Mutating a helical minibinder against MraZ

A tryptophan on a helix next to a patch of β-strand is the landmark of this site on MraZ, a transcriptional regulator from Chloroflexota. The site also takes in the target's N-terminus and its C-terminal helices and tail. The binder was a 65-residue design of three helices.

Target sequence: MFLGEYTHALDLKGRLTIPARFRSELEAGLVVTRGAEPCLVIYPQEEWVALARRAAQMPTASRTARSYTRRLFGGAHEATLDKMGRILVPSFLRDYAGITDEAVVVGLNTYIEVWNPERWRQSLEEDSENLEAILADVARMGV

Starting binder: REENEEELEEIQRLYRELGLDELAELLREAYERMANEAGEEEYNEFAAIMYRLYYVLRYMREKRQ

Every structure and outcome here was computed, and none was measured. Each variant was made from the running best and compared with it. At the outset, the binder's third helix made most of the contacts, reaching from the target's Arg54, past that tryptophan, Trp120, to its Glu125.

Glu41Val with Val56Ile made the binder far less likely to bind, by the model. Glu41 had formed a salt bridge with the target's Arg54, whereas valine found no steady partner. Ile56 lay against the target's Asp127 and Ser128, as Val56 had. The lost charge pair may have contributed, but the two mutations could not be separated.

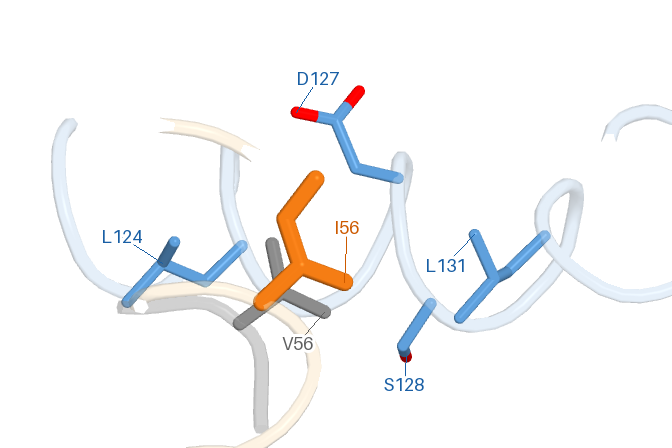
Val56Ile beside target Asp127 and Ser128, with the old side chain gray, the new one orange and target residues blue. Dashes in these pictures mark polar contacts in a single prediction; some don't hold up in repeat predictions, and the text doesn't count them.

Glu5Asp was predicted to be tolerated, with no real change. Neither acid at this position in the binder's first helix made lasting contact with MraZ. The running best stayed as it was.

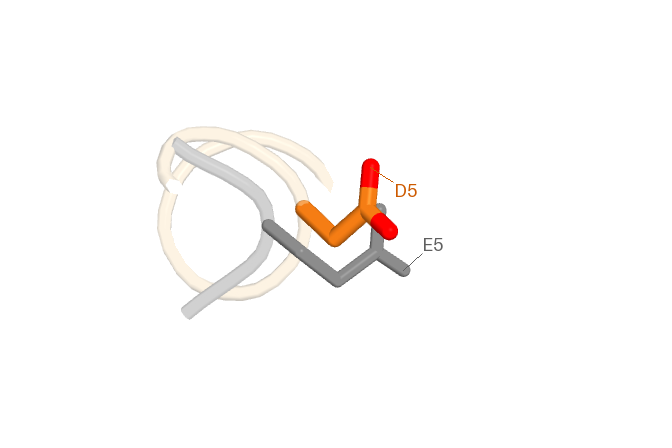
Glu5Asp, with no target residue near enough to draw.

Tyr55Leu was predicted to be damaging. In the third helix, Tyr55 had rested against the target's Leu3, Gly4, Glu5, Val106 and Trp120 and hydrogen-bonded to the backbone of Gly4 and Gly107. Leucine kept only Trp120, probably because it is too short to fill the space and has no hydroxyl.

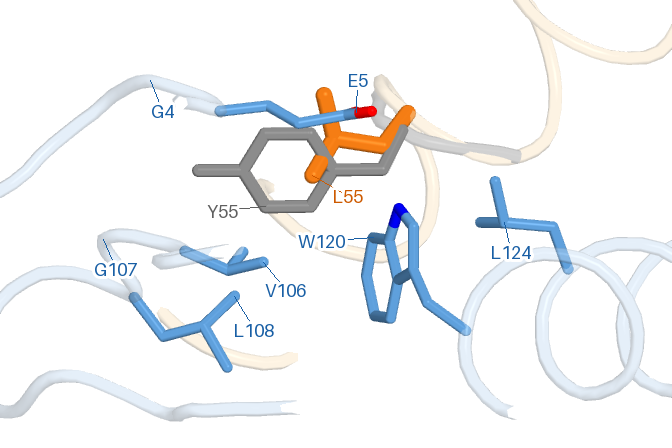
Tyr55Leu among target Gly4, Val106, Gly107 and Trp120.

With Arg33Ile and Ala48Tyr, the model made binding much less likely. Arg33, in the second helix, gave up its hydrogen bond to the backbone of the target's Gly142. Ala48 had only grazed the target's Leu108, Asn109 and Tyr111. Tyrosine pressed on Leu108, while the binder's Glu41 lost its salt bridge and Asn44 its hydrogen bond to target Asn109, as though the helix had been nudged aside.

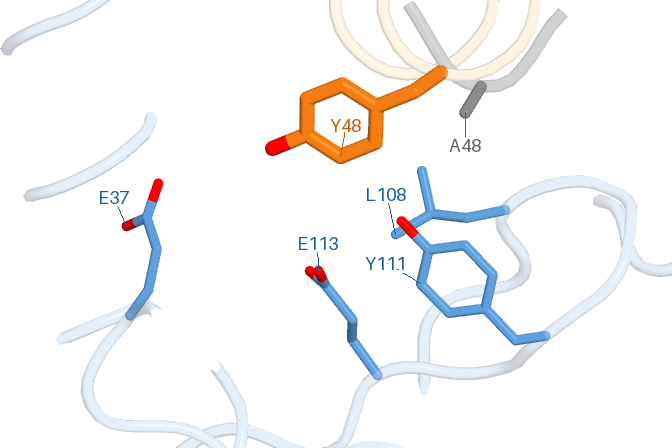
Ala48Tyr near target Leu108 and Tyr111.

Asn4His together with Glu7Val was predicted to be advantageous, and the pair entered the running best. His4 only brushed the target's Met1 and Asn109, like the asparagine before it. Val7 kept the contact with target Leu3, plausibly a better neighbour for valine than for a carboxylate. The binder's Asn44 also gained a backbone hydrogen bond to Asn109. Neither mutation could be credited alone.

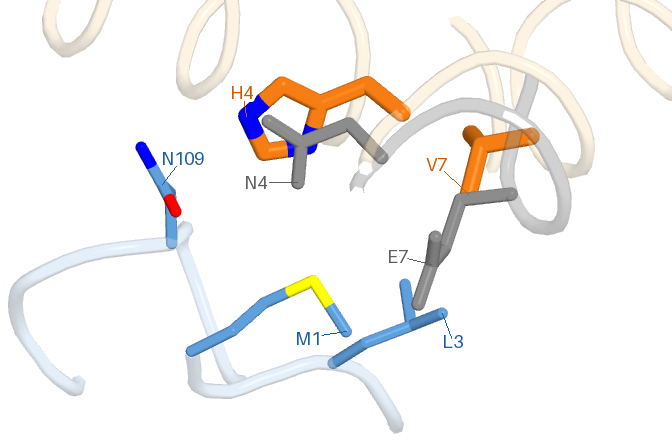
Glu7Val and Asn4His by target Met1, Leu3 and Asn109.

Tyr55Leu, repeated on this new background, was predicted to be severely damaging. Again the hydrogen bonds to the target's backbone disappeared and only the Trp120 contact survived. The binder's Val7 also came away from target Leu3.

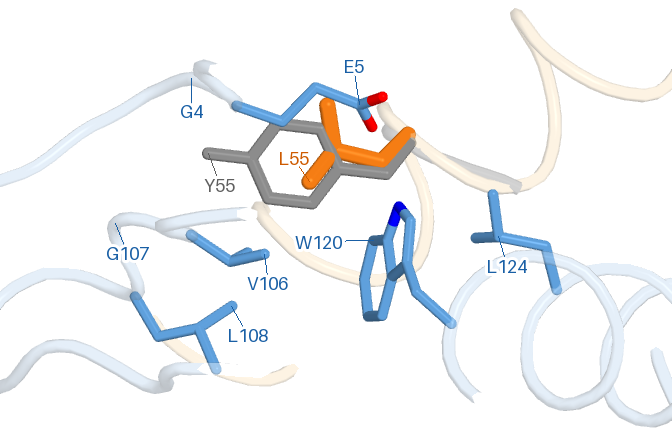
Tyr55Leu with target Gly4, Glu5, Gly107 and Trp120.

Arg52Asn left the modelled likelihood of binding about the same and was not kept. The arginine had leaned on the target's Trp120, hydrogen-bonded to Ser123 and paired with Asp127. Asparagine offered only a hydrogen bond to Asp127, so that elaborate network seems to have been worth less than it looked.

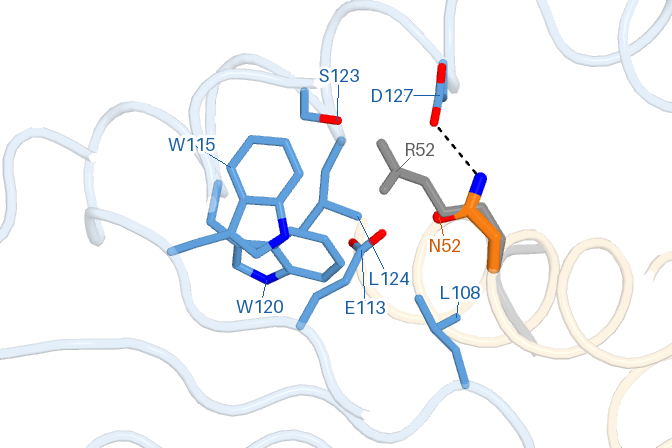
Arg52Asn near target Trp120, Ser123 and Asp127.

Combining Tyr55Leu with Val56Ile gave a variant far less likely to bind, by the model. Leu55 touched the target's Gly4 and Trp120 but made no hydrogen bonds, and Ile56 stayed on the target's Asp127 and Ser128. Tyr55Leu alone had caused a similarly large drop, so the isoleucine evidently offered no rescue.

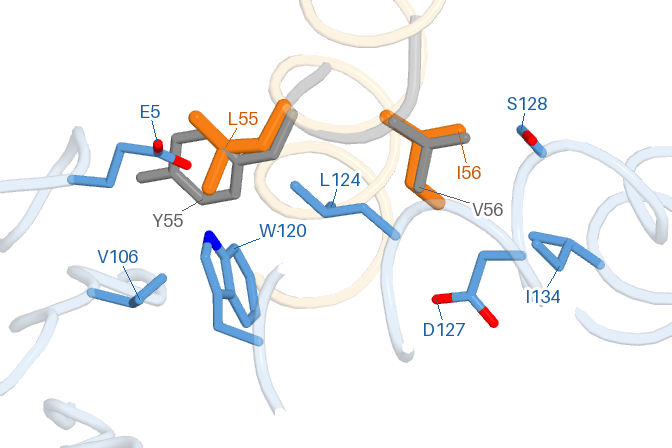
Tyr55Leu and Val56Ile with target Trp120, Asp127 and Ser128.

Glu6Gly and Arg52Lys were together predicted to be neutral, and neither was carried forward. Binder position 6 had no steady contact before or after. Lysine, also long and positive, reproduced the arginine's interactions with the target's Trp120, Ser123 and Asp127.

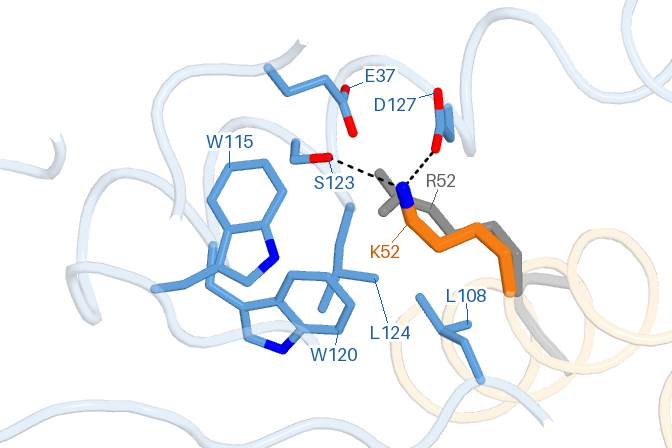
Arg52Lys beside target Trp120, Ser123 and Asp127.

Glu41Ala on its own was less likely to bind, by the model. Alanine could neither reach the target's Arg54 nor complement its charge. This suggested that the salt bridge, at the start of the binder's third helix, was helping in this background.

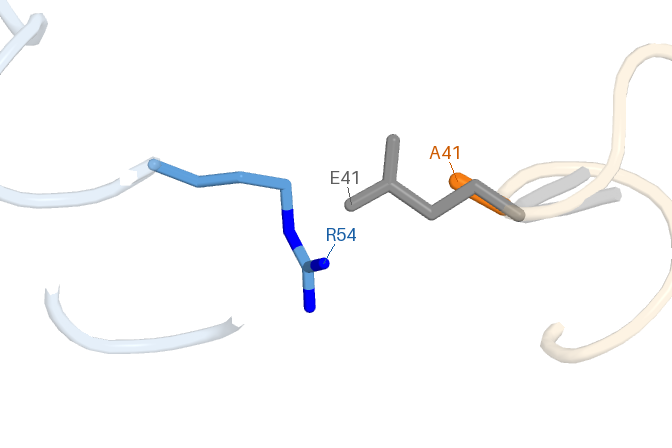
Glu41Ala opposite target Arg54.

For Ala48Tyr alone, the prediction was heavy damage. In the running best, the alanine's methyl group fitted against the target's Leu108 and Tyr111. Tyrosine kept only Leu108, and the binder's Glu41 again parted from target Arg54. The ring was probably too bulky for so close an approach, which could account for the earlier result with Arg33Ile too.

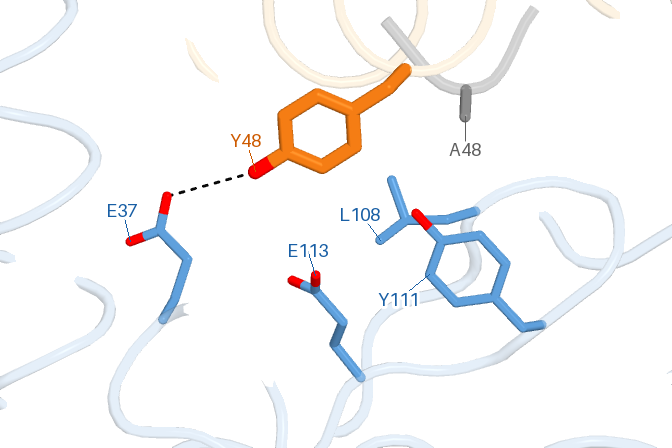
Ala48Tyr among target Glu37, Leu108, Tyr111 and Glu113.

Tyr55Phe lowered the modelled likelihood of binding, though less sharply than leucine had on the same background. The ring still met the target's Gly4, Glu5, Val106 and Trp120, and added Leu108, but the hydrogen bonds to Gly4 and Gly107 were gone. Both the ring and its hydroxyl therefore appeared to contribute.

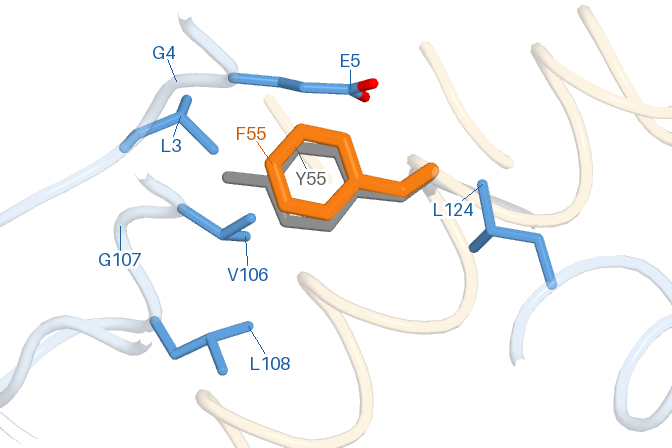
Tyr55Phe near target Gly4, Val106, Gly107 and Leu108.

Leu23Ile, in the second helix, was predicted to be damaging. Either side chain touched the target's Leu135, but with isoleucine the binder's nearby Leu26 lost its own contact there. The altered branching may have disturbed how the helix settled on this hydrophobic patch.

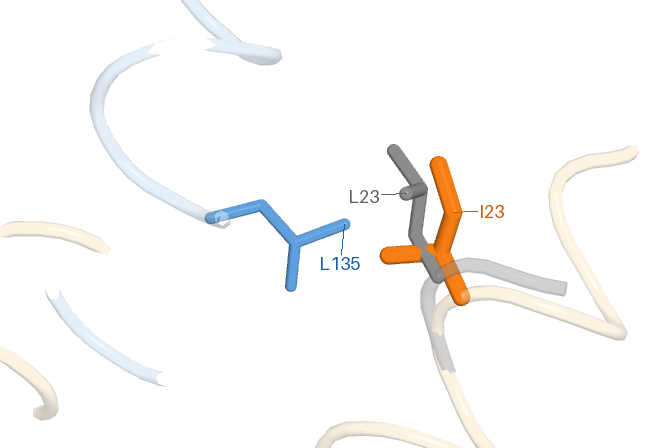
Leu23Ile against target Leu135.

The variant carrying Asn44Thr and Tyr51Trp was less likely to bind, by the model. Asn44 had hydrogen-bonded to the target's Asn109 and touched Thr110, and threonine did neither. Trp51 retained the tyrosine's contacts with the target's Met1, Leu3, Leu108 and Asn109 and added a hydrogen bond to the Phe2 backbone. The loss at position 44 is the more obvious suspect, though the larger ring may share the blame.

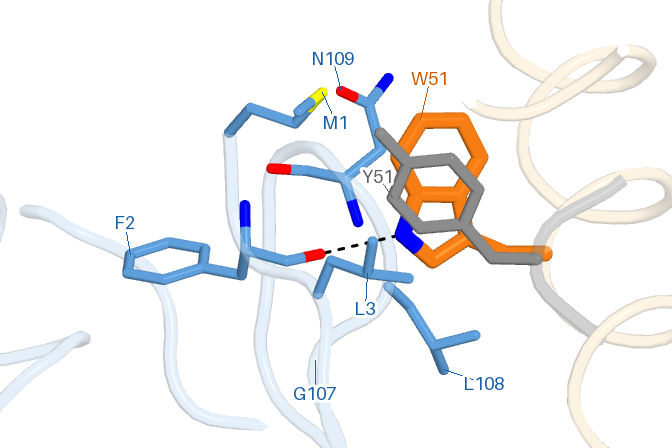
Tyr51Trp beside target Met1, Phe2, Leu3, Leu108 and Asn109.

Leu27Met with Glu41Gln was predicted to be tolerated, without a gain, and was left behind. Binder position 27 stayed at the fringe, skimming the target's Leu135 instead of Val138. Gln41 still lay along target Arg54, with a hydrogen bond replacing the salt bridge, so a neutral polar partner seemed sufficient.

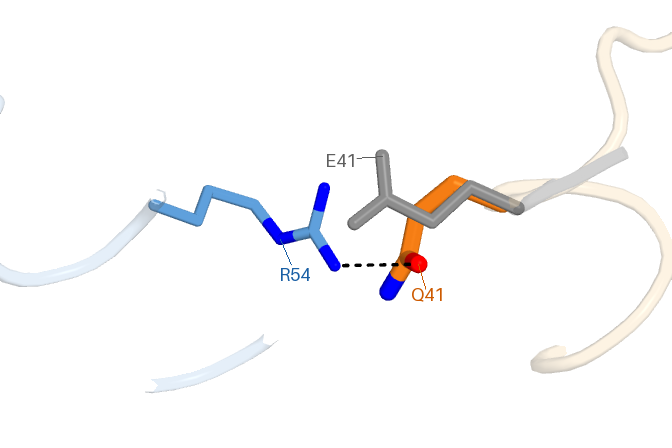
Glu41Gln next to target Arg54.

Ala47Val and Leu53Ile, both in the third helix, made binding more likely, by the model, and were carried forward. Val47 sat on the target's Asn109 and Ile53 on its Ile134, just as their predecessors had, and the binder's Tyr55 picked up contact with target Gly107. A snugger fit is possible, but the contacts do not really explain the gain or show which mutation supplied it.

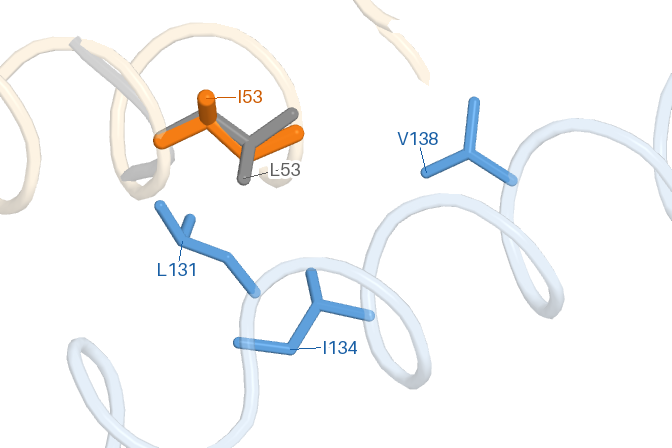
Leu53Ile with target Leu131, Ile134 and Val138.

Leu23Val plus Ile53Val came out essentially unchanged in the prediction and was not adopted. The shorter side chains withdrew from the target, position 23 from Glu132 and Leu135 and position 53 from Ile134. The binder's Leu26 and Leu27 also left Leu135. The contacts do not explain why this cost so little, and they cast doubt on blaming Leu26 for the Leu23Ile result.

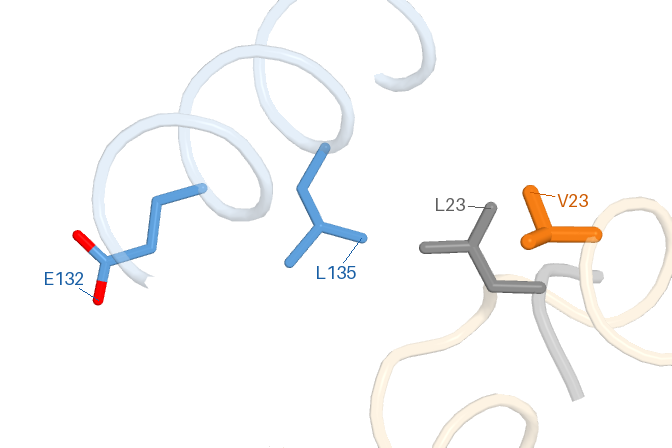
Leu23Val near target Glu132 and Leu135.

Tyr15Phe was predicted to be advantageous and joined the running best. From the first helix, the tyrosine had hardly reached the target's Leu131 and Leu135, while phenylalanine settled against both. The binder's Leu26 and Phe46 also gained contacts, with target Ala139 and Met141 respectively. Unlike at position 55, the hydroxyl here faced leucines, and removing it probably let the ring sit closer.

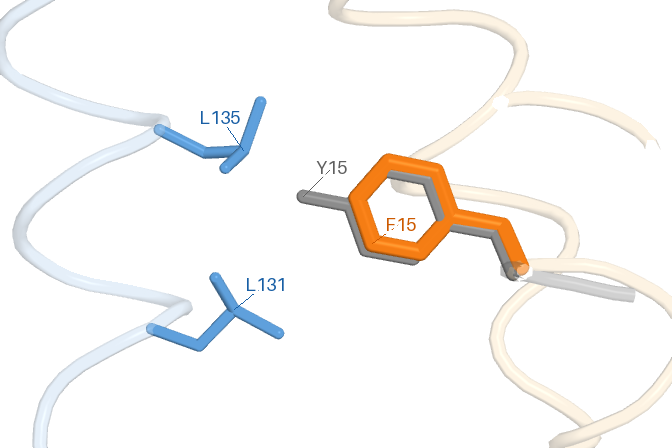
Tyr15Phe against target Leu131 and Leu135.

Glu41Ala paired with Arg52Lys was predicted to be tolerated, leaving the running best in place. Ala41 lost the target's Arg54 as before. Arg52 by now paired with the target's Glu113, and lysine kept that salt bridge while adding one to Glu37 and a contact with Leu108. These may have offset the loss, or Glu41 may have mattered less in this background.

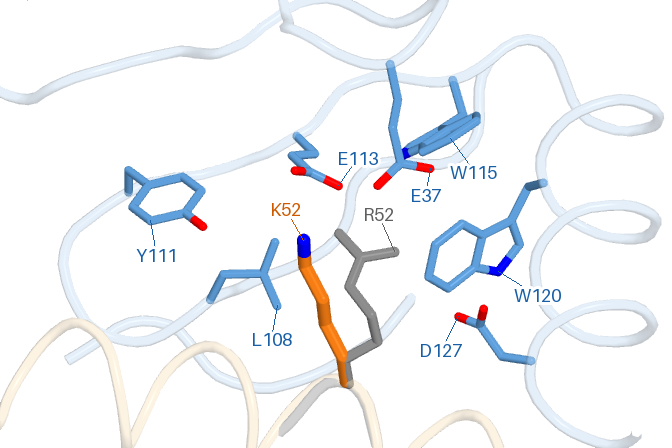
Arg52Lys near target Glu37, Leu108 and Glu113.

The best design overall carried Asn4His, Glu7Val, Tyr15Phe, Ala47Val and Leu53Ile. By the model it was far more likely to bind than the starting design, and its interface was predicted with confidence.

Final binder: REEHEEVLEEIQRLFRELGLDELAELLREAYERMANEAGEEEYNEFVAIMYRIYYVLRYMREKRQ

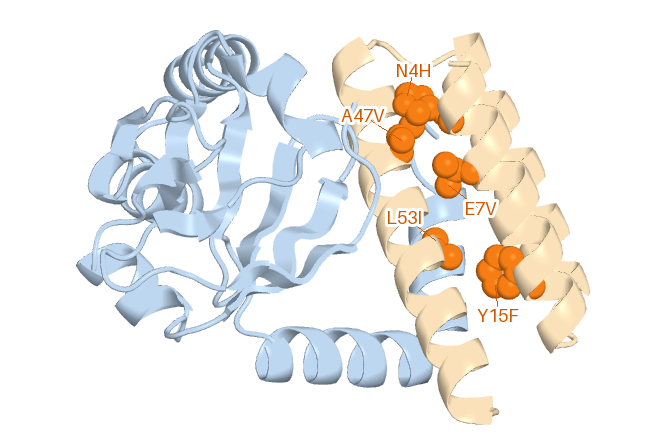
The final complex, with the target pale blue, the binder pale orange and side chains that differ from the start as orange spheres.

For this target, the predictions favor above all a tyrosine at binder position 55, with its ring against the target's Val106 and Trp120 and hydrogen bonds to the backbone of Gly4 and Gly107. They favor a small residue at 48, facing the target's Leu108 and Tyr111, and a plain aromatic ring at 15, on the target's Leu131 and Leu135, with leucine preferred to isoleucine at 23. Binder position 41 did well with glutamate or glutamine opposite target Arg54, although that need depended on context, and position 52 accepted arginine, lysine or asparagine.

His4 with Val7, and Val47 with Ile53, were favored as pairs, and Asn44 and Tyr51 are best kept together around the target's Asn109. The changes the predictions most clearly argue against are bulk at binder position 48 and the loss of either ring or hydroxyl at 55.